Sequence Changes in a Nanobody Directed at a DsrE Family Protein

The target is a DsrE family protein from Desulfovibrio, and the binder is a nanobody; residues are numbered sequentially along each chain.

Target sequence: MQPDTERQPEKLCIIWSSRDPEVARNLVFMYGGNALPKGWWKEVTLVVWGPSQQMLAFDAATRKELSLLQERGVHIIACRACAERYNLTAVLEEMGLEVDYVGAFFTSVLKSPEWSSVTF
Starting binder sequence: QVQLQESGGGLVQAGGSLRLSCAASGYTNNIYEMGWYRQAPGKEREFVAAIKRLGSAKYADSVKGRFTISRDNAKNTVYLQMNSLKPEDTAVYYCAARLNGRTSEYYWGQGTQVTVSS

Predicted complex (target, then binder):
């Protein structure tokens, strides 16, 4: 008998790209903020990738919501390539965010049975 | 609220190797960078190496090519592999952690002694 191993991913990678504040509030922060406290996932990484960086850089309410996710254990990383293109690297680092290149990491997420990913 | 515990220090001859470990405990979910500083007698504490959660690392010029920092996120542990040790590397090595980008705040371990004899 050939083993049929279907993995249930335990780790979630959320790509937050949209600059729409309703997407941020009702999808990213709501689901991302509940994922660990509710026990739905063992690890959650939120990648701030694309236009969401501009919203995050200039909206204090959004920055407050992100801090709550960090307190709940969500690992938050801003894409450095996008930050460089927007000239936001220093701003995002001063906000306390990890800013790093995420291409290799996200590729490993997409190829791994341990991870699920969703883009908002 | 974060505690850091170093291990792996000791006495080694020049040219030898040591591997330091630092385990973080307590409220570790917000640690985004961990690293090592060192302090020799009569000198100021100096940066050695640091590594971010995704593995981006930086090194002091004096240790590049000889030291390698690595991280096991599942164990909240950082390692410093020190090769080709020189007497100038003799120091107390301190583990350091930064939380969620509070760049002026570090958590520090108690330190572990590394002594490199000629």

All structures and all effects on binding described here are computed predictions, and none has been measured.

If S56N is applied to the starting design, the first incumbent, predicted binding goes down. S56 lies in CDR2, where its side chain hydrogen-bonds to the target's D100. The mutant has no reliably modelled pose, so the fate of that bond is unknown. Asparagine is also polar, and its larger size may suit this spot less well, but the contacts do not settle the matter. The starting design remains the incumbent.

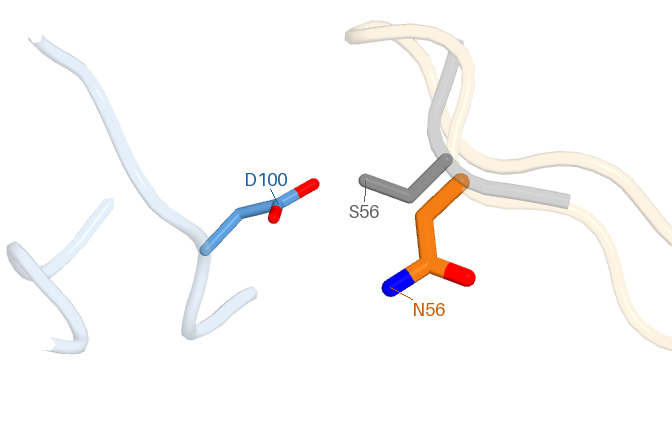
Close-up of S56N beside the target's D100, with the old side chain in gray, the new one in orange and the target's residues in blue. Dashes in these pictures mark polar contacts in a single prediction; some don't hold up in repeat predictions, and the text doesn't count them.

The next mutant carries Y27H, Y32F and N100D, and together these replacements are predicted to lower affinity. In the incumbent, the side chain of Y27 (CDR1) hydrogen-bonds to the backbone of the target's E71, Y32 (CDR1) lies against E98, and N100 (CDR3) makes only marginal contact with Q70 and G96. None of the new side chains is placed with confidence. N100D adds a negative charge near a target surface that already holds glutamates, which may contribute, but the three effects cannot be separated. The incumbent is unchanged.

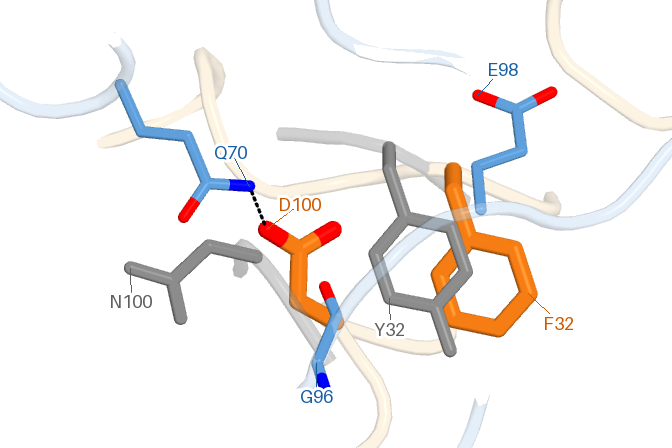
Close-up of Y32F and N100D, with the target's Q70, G96 and E98.

Relative to the incumbent, R53W makes the nanobody a better predicted binder of the target. In CDR2, R53 rests on the target's H75 alone. W53 covers T45, H75, I77 and F105, and its backbone hydrogen-bonds to E98. The neighbouring L54 also gains a backbone hydrogen bond to E98, while K52 loses its side-chain bond to the backbone of V99 and is no longer close to the like-charged R80. The likely reason is that a broad aromatic side chain suits this largely nonpolar patch better than a charged one. R53W is carried forward.

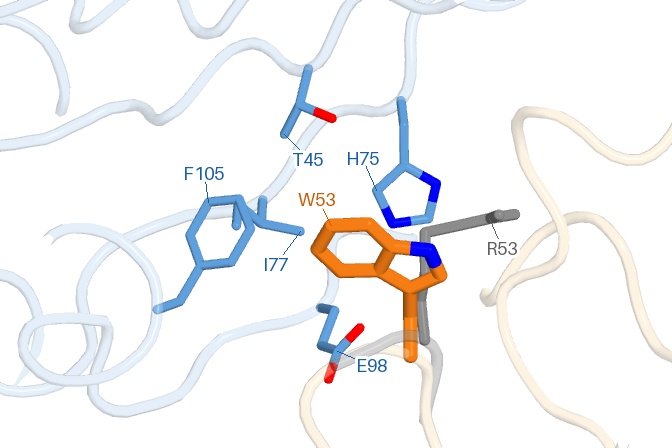
Close-up of R53W, with the target's T45, H75, I77, E98 and F105.

For the mutant combining N30Q, G101M and T103P, the predicted verdict on binding is improved. N30 (CDR1) makes only slight contact in the incumbent; the side chain of Q30 hydrogen-bonds to the backbone of the target's Q70 and E71. In CDR3, G101 offers only a backbone-to-backbone hydrogen bond with G96. M101 keeps that bond and adds a side chain that covers L66, Q70 and L97. T103 has no lasting contact, whereas P103 sits against M95 and G96. The added nonpolar surface in CDR3 plausibly helps, though the three contributions are not isolated. All three replacements join the incumbent.

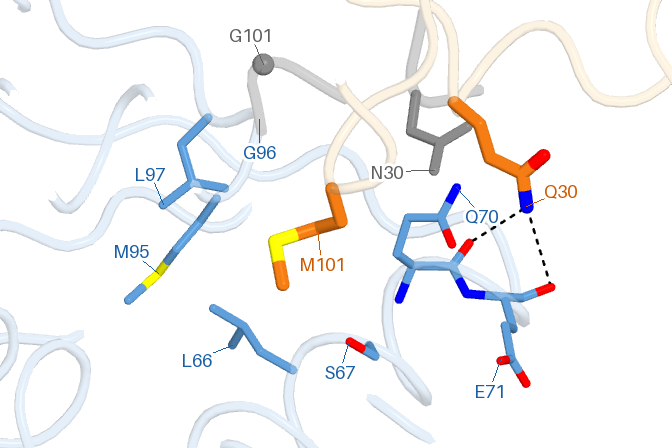
Close-up of N30Q and G101M, with the target's L66, S67, Q70, E71, M95, G96 and L97.

Consider N29Y, K52S and R102K: relative to the incumbent, predicted affinity is lowered by a large margin. The contacts do not explain this. Y29 (CDR1) keeps N29's contact with the target's G73 and its backbone hydrogen bond to H75. S52 (CDR2) still touches E98 and gains a hydrogen bond to it, and K102 (CDR3) forms a salt bridge with E71. The one recorded loss is the bond from Q30 to the backbone of E71. New polar contacts evidently do not guarantee a better prediction. The incumbent stands.

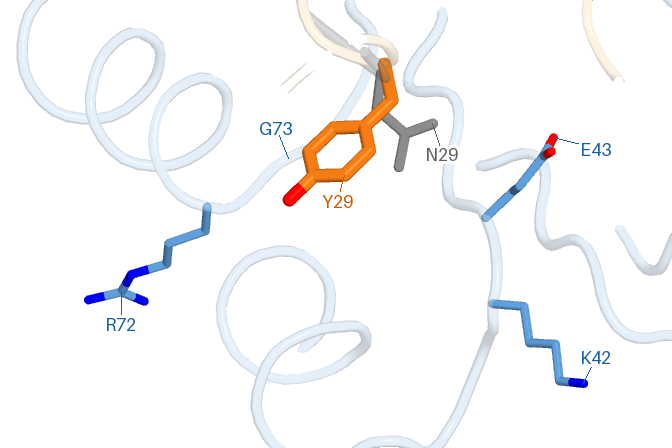
Close-up of N29Y, with the target's K42, E43, R72 and G73.

If N29Y, Q30F and S56V are applied together, binding is predicted to go down sharply. Y29 still touches the target's G73 but loses the backbone hydrogen bond to H75. F30 rests on Q70 without the two side-chain hydrogen bonds that Q30 makes to the backbone of Q70 and E71. V56 contacts D100 as weakly as S56 does, and W53 loses T45 and I77. Exchanging a polar side chain for a nonpolar one at position 30 probably costs those bonds, but the overall loss belongs to the group. None of the three is kept.

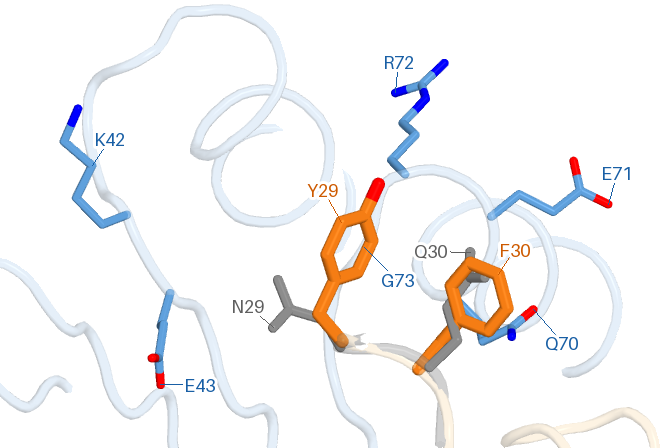
Close-up of N29Y and Q30F, with the target's K42, E43, Q70, E71, R72 and G73.

Here is what K52G, L54P and N100R do to the nanobody: as a set, they greatly lower its predicted affinity. K52 touches the target's E98. L54 (CDR2) lies against I77, E98 and F105 and has a backbone hydrogen bond to E98. N100 rests on Q70 and I76, with side-chain hydrogen bonds to the backbone of I76 and G96. The mutant's pose is too uncertain to show what replaces these contacts. Arginine is much larger than asparagine and charged, so it may fit poorly at position 100. The incumbent is retained.

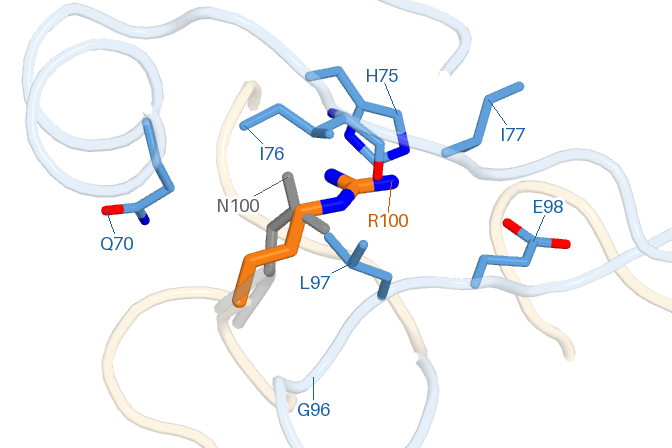
Close-up of N100R, with the target's Q70, H75, I76, I77, G96, L97 and E98.

Relative to the incumbent, K52G, N100Q and S104R make the nanobody a better predicted binder of the target. G52 has little contact with the target's E98. Q100 still rests on Q70 and I76, and its side chain now hydrogen-bonds to the backbone of V74 and I76. R104 (CDR3), like S104, makes no lasting contact. Elsewhere, S56 regains its hydrogen bond to D100, while Q30 loses its bond to the backbone of E71. Glutamine keeps asparagine's polarity with a longer side chain, which may favor the new bonds; the gain itself belongs to the set. All three are carried forward.

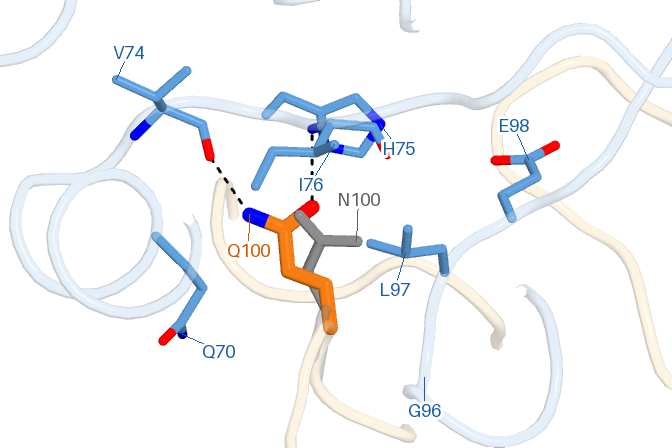
Close-up of N100Q, with the target's Q70, V74, H75, I76, G96, L97 and E98.

For Y32R, Q100L and P103G in one mutant, the predicted verdict on binding is much worsened. Y32 lies across the target's G96, L97 and E98; R32 keeps only G96, to whose backbone its side chain hydrogen-bonds. L100 retains nonpolar contact, including with H75 and L97, but loses both hydrogen bonds made by Q100, as expected for a side chain without polar groups. G103 loses P103's contacts with M95 and G96. Any of these losses could matter, and the incumbent is unchanged.

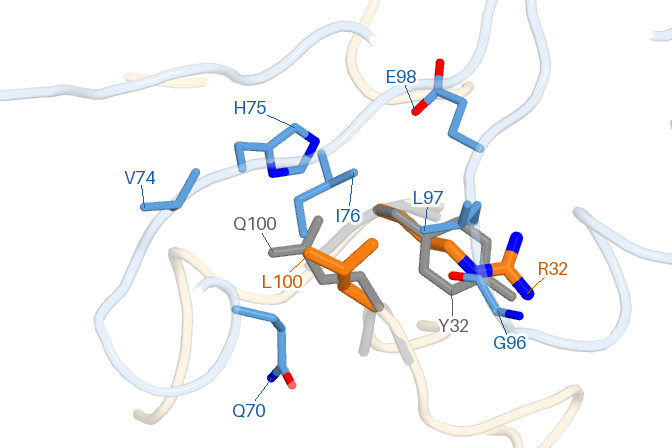
Close-up of Y32R and Q100L, with the target's Q70, V74, H75, I76, G96, L97 and E98.

Consider P103S alone: relative to the incumbent, predicted affinity is far lower. P103 rests on the target's M95 and G96, and the mutant has no dependable pose to show what S103 does instead. Serine is smaller and more polar, so it probably offers M95 a poorer nonpolar surface. Because nothing else changes, the loss can be assigned to this position. P103 stays.

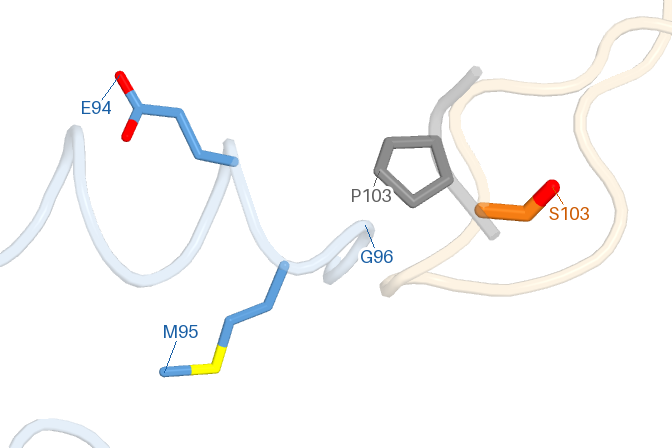
Close-up of P103S, with the target's E94, M95 and G96.

If Q30Y, W53A and Q100S are introduced together, binding is predicted to go down by a large margin. In the incumbent, Q30 has only slight contact with the target's Q70 and E71. W53 covers H75, I77 and F105, and Q100 combines packing with two hydrogen bonds. The new side chains cannot be placed reliably. W53A removes a large aromatic surface, a likely but unisolated part of the loss. The incumbent stands.

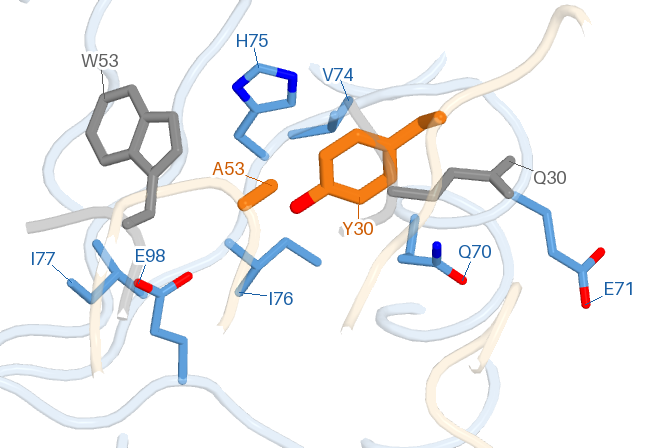
Close-up of Q30Y and W53A, with the target's Q70, E71, V74, H75, I76, I77 and E98.

Here is what L54A, M101Q and R102G do in combination: they lower predicted affinity severely. L54 lies against the target's I77, E98, D100 and F105, and M101 against L66, S67, Q70 and L97; R102 only grazes M95. The model gives no trustworthy view of the new contacts. L54A shrinks a nonpolar side chain and M101Q makes another polar, so both may weaken nonpolar packing. No replacement is adopted.

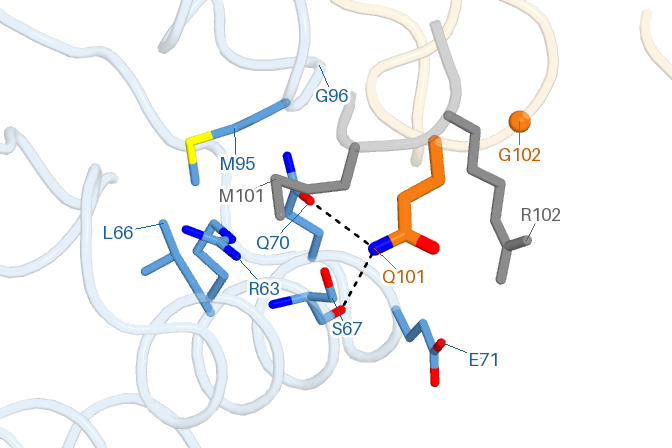
Close-up of M101Q and R102G, with the target's R63, L66, S67, Q70, E71, M95 and G96.

Relative to the incumbent, Q30I, W53R and M101F make the nanobody a poorer predicted binder. I30 rests on the target's Q70. F101 keeps every contact of M101 and adds I76. R53 hydrogen-bonds to H75 but gives up I77 and F105, and Y32 loses G96 and L97. The loss of aromatic surface at position 53 is the likeliest cause, in line with the earlier gain from R53W, though the grouping leaves doubt. The incumbent is kept.

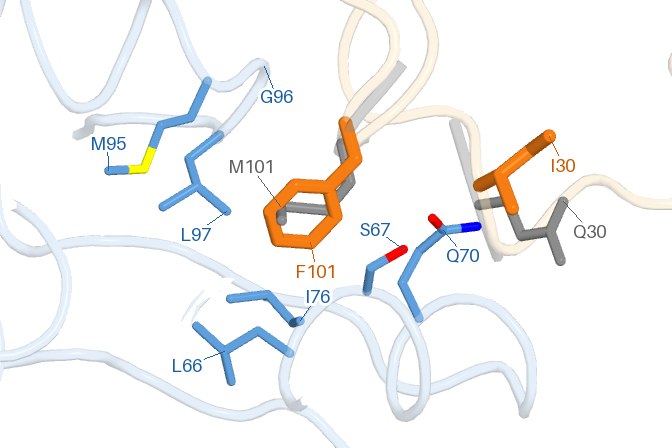
Close-up of Q30I and M101F, with the target's L66, S67, Q70, I76, M95, G96 and L97.

For N29V, a single replacement, the predicted verdict on binding is worsened. The side chain of N29 hydrogen-bonds to the backbone of the target's G73 and also rests on that residue. V29 keeps the packing but, being nonpolar, cannot make the bond, which probably accounts for the loss. N29 is retained.

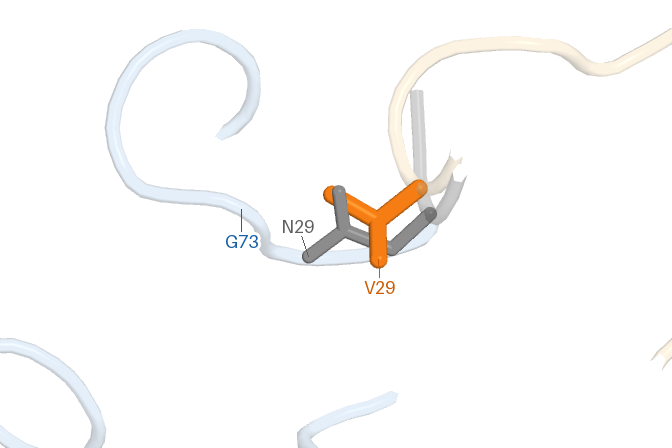
Close-up of N29V beside the target's G73.

Consider N29H, W53Q and R102N: relative to the incumbent, predicted affinity is much reduced. H29 still touches the target's G73 without the hydrogen bond. Q53 gains several hydrogen bonds, including to H75 and E98, but loses packing on H75 and F105. L54 also loses its contacts with E98, and N102 makes no lasting contact. The new polar bonds apparently do not repay the lost aromatic surface, although the three effects remain combined. The incumbent is unchanged.

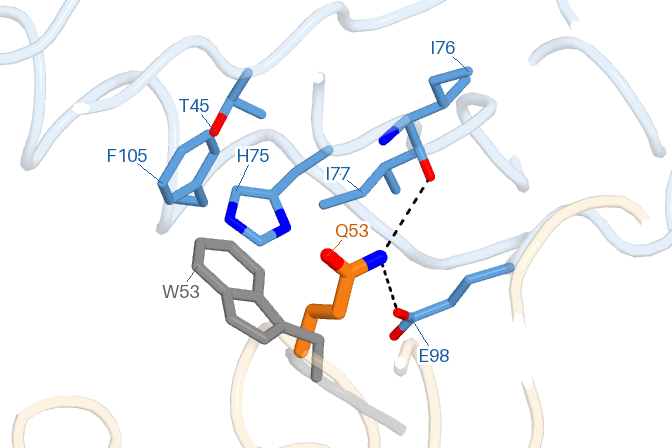
Close-up of W53Q, with the target's T45, H75, I76, I77, E98 and F105.

If Y32D is applied to the nanobody, binding is predicted to go down by a wide margin. Y32 covers the target's G96, L97 and E98; D32 loses that packing and places a negative charge near E98. L54 also loses contact with E98, and Q100 with I76. Repulsion between like charges, along with the lost aromatic surface, is the probable reason. Y32 stays.

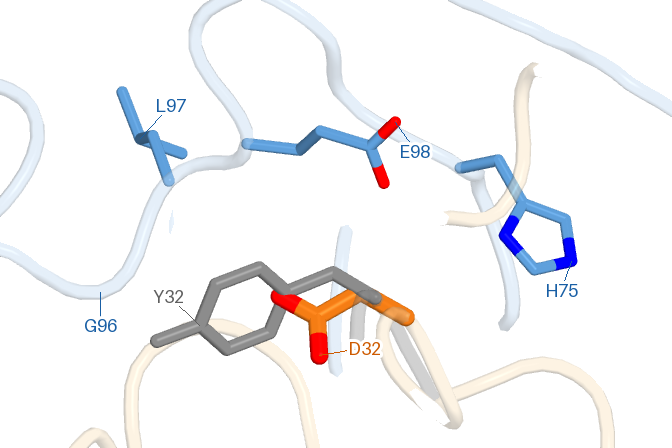
Close-up of Y32D, with the target's H75, G96, L97 and E98.

The overall best design is therefore the incumbent carrying K52G, R53W, N30Q, N100Q, G101M, T103P and S104R. It is predicted to bind far better than the starting design, with moderate confidence in its modelled interface.

Final binder sequence: QVQLQESGGGLVQAGGSLRLSCAASGYTNQIYEMGWYRQAPGKEREFVAAIGWLGSAKYADSVKGRFTISRDNAKNTVYLQMNSLKPEDTAVYYCAARLQMRPREYYWGQGTQVTVSS

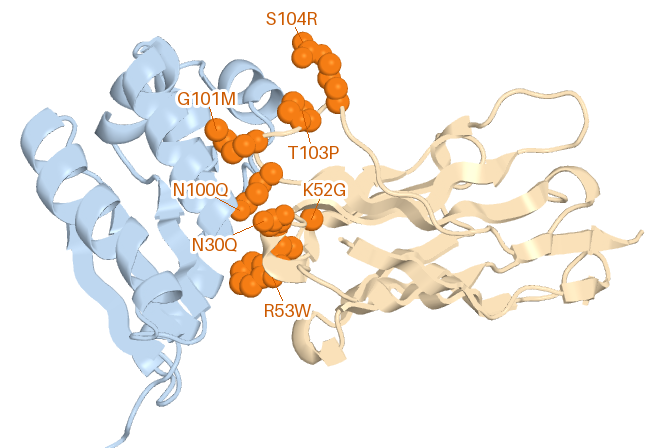
The whole final complex, with the target in pale blue, the binder in pale orange and the side chains that differ from the start as orange spheres.

What this target wants from a binder, as far as the predictions show, is nonpolar and aromatic surface supported by a few well-placed polar groups. Position 53 favors tryptophan over the target's H75, I77 and F105; arginine is the poorer choice in the starting design, and alanine, glutamine and arginine all appear in later losing groups. Position 32 favors tyrosine against G96, L97 and E98, and a negative charge there is best avoided. Position 103 favors proline beside M95 and G96, since serine alone is costly. Position 29 favors asparagine, whose side chain bonds to the backbone of G73. At position 56, serine near D100 is preferred to asparagine.

Other lessons are less certain because the replacements came in groups. A long nonpolar residue appears useful at position 101 against L66 and L97; methionine serves, and phenylalanine keeps the same contacts. Leucine at position 54 is probably worth keeping, and glutamine at position 100 combines packing on Q70 and I76 with hydrogen bonds to the target's backbone. Lysine at position 52 seems dispensable. The predictions advise against trading nonpolar coverage for extra hydrogen bonds or a salt bridge, since mutants that gain such contacts can still fare much worse.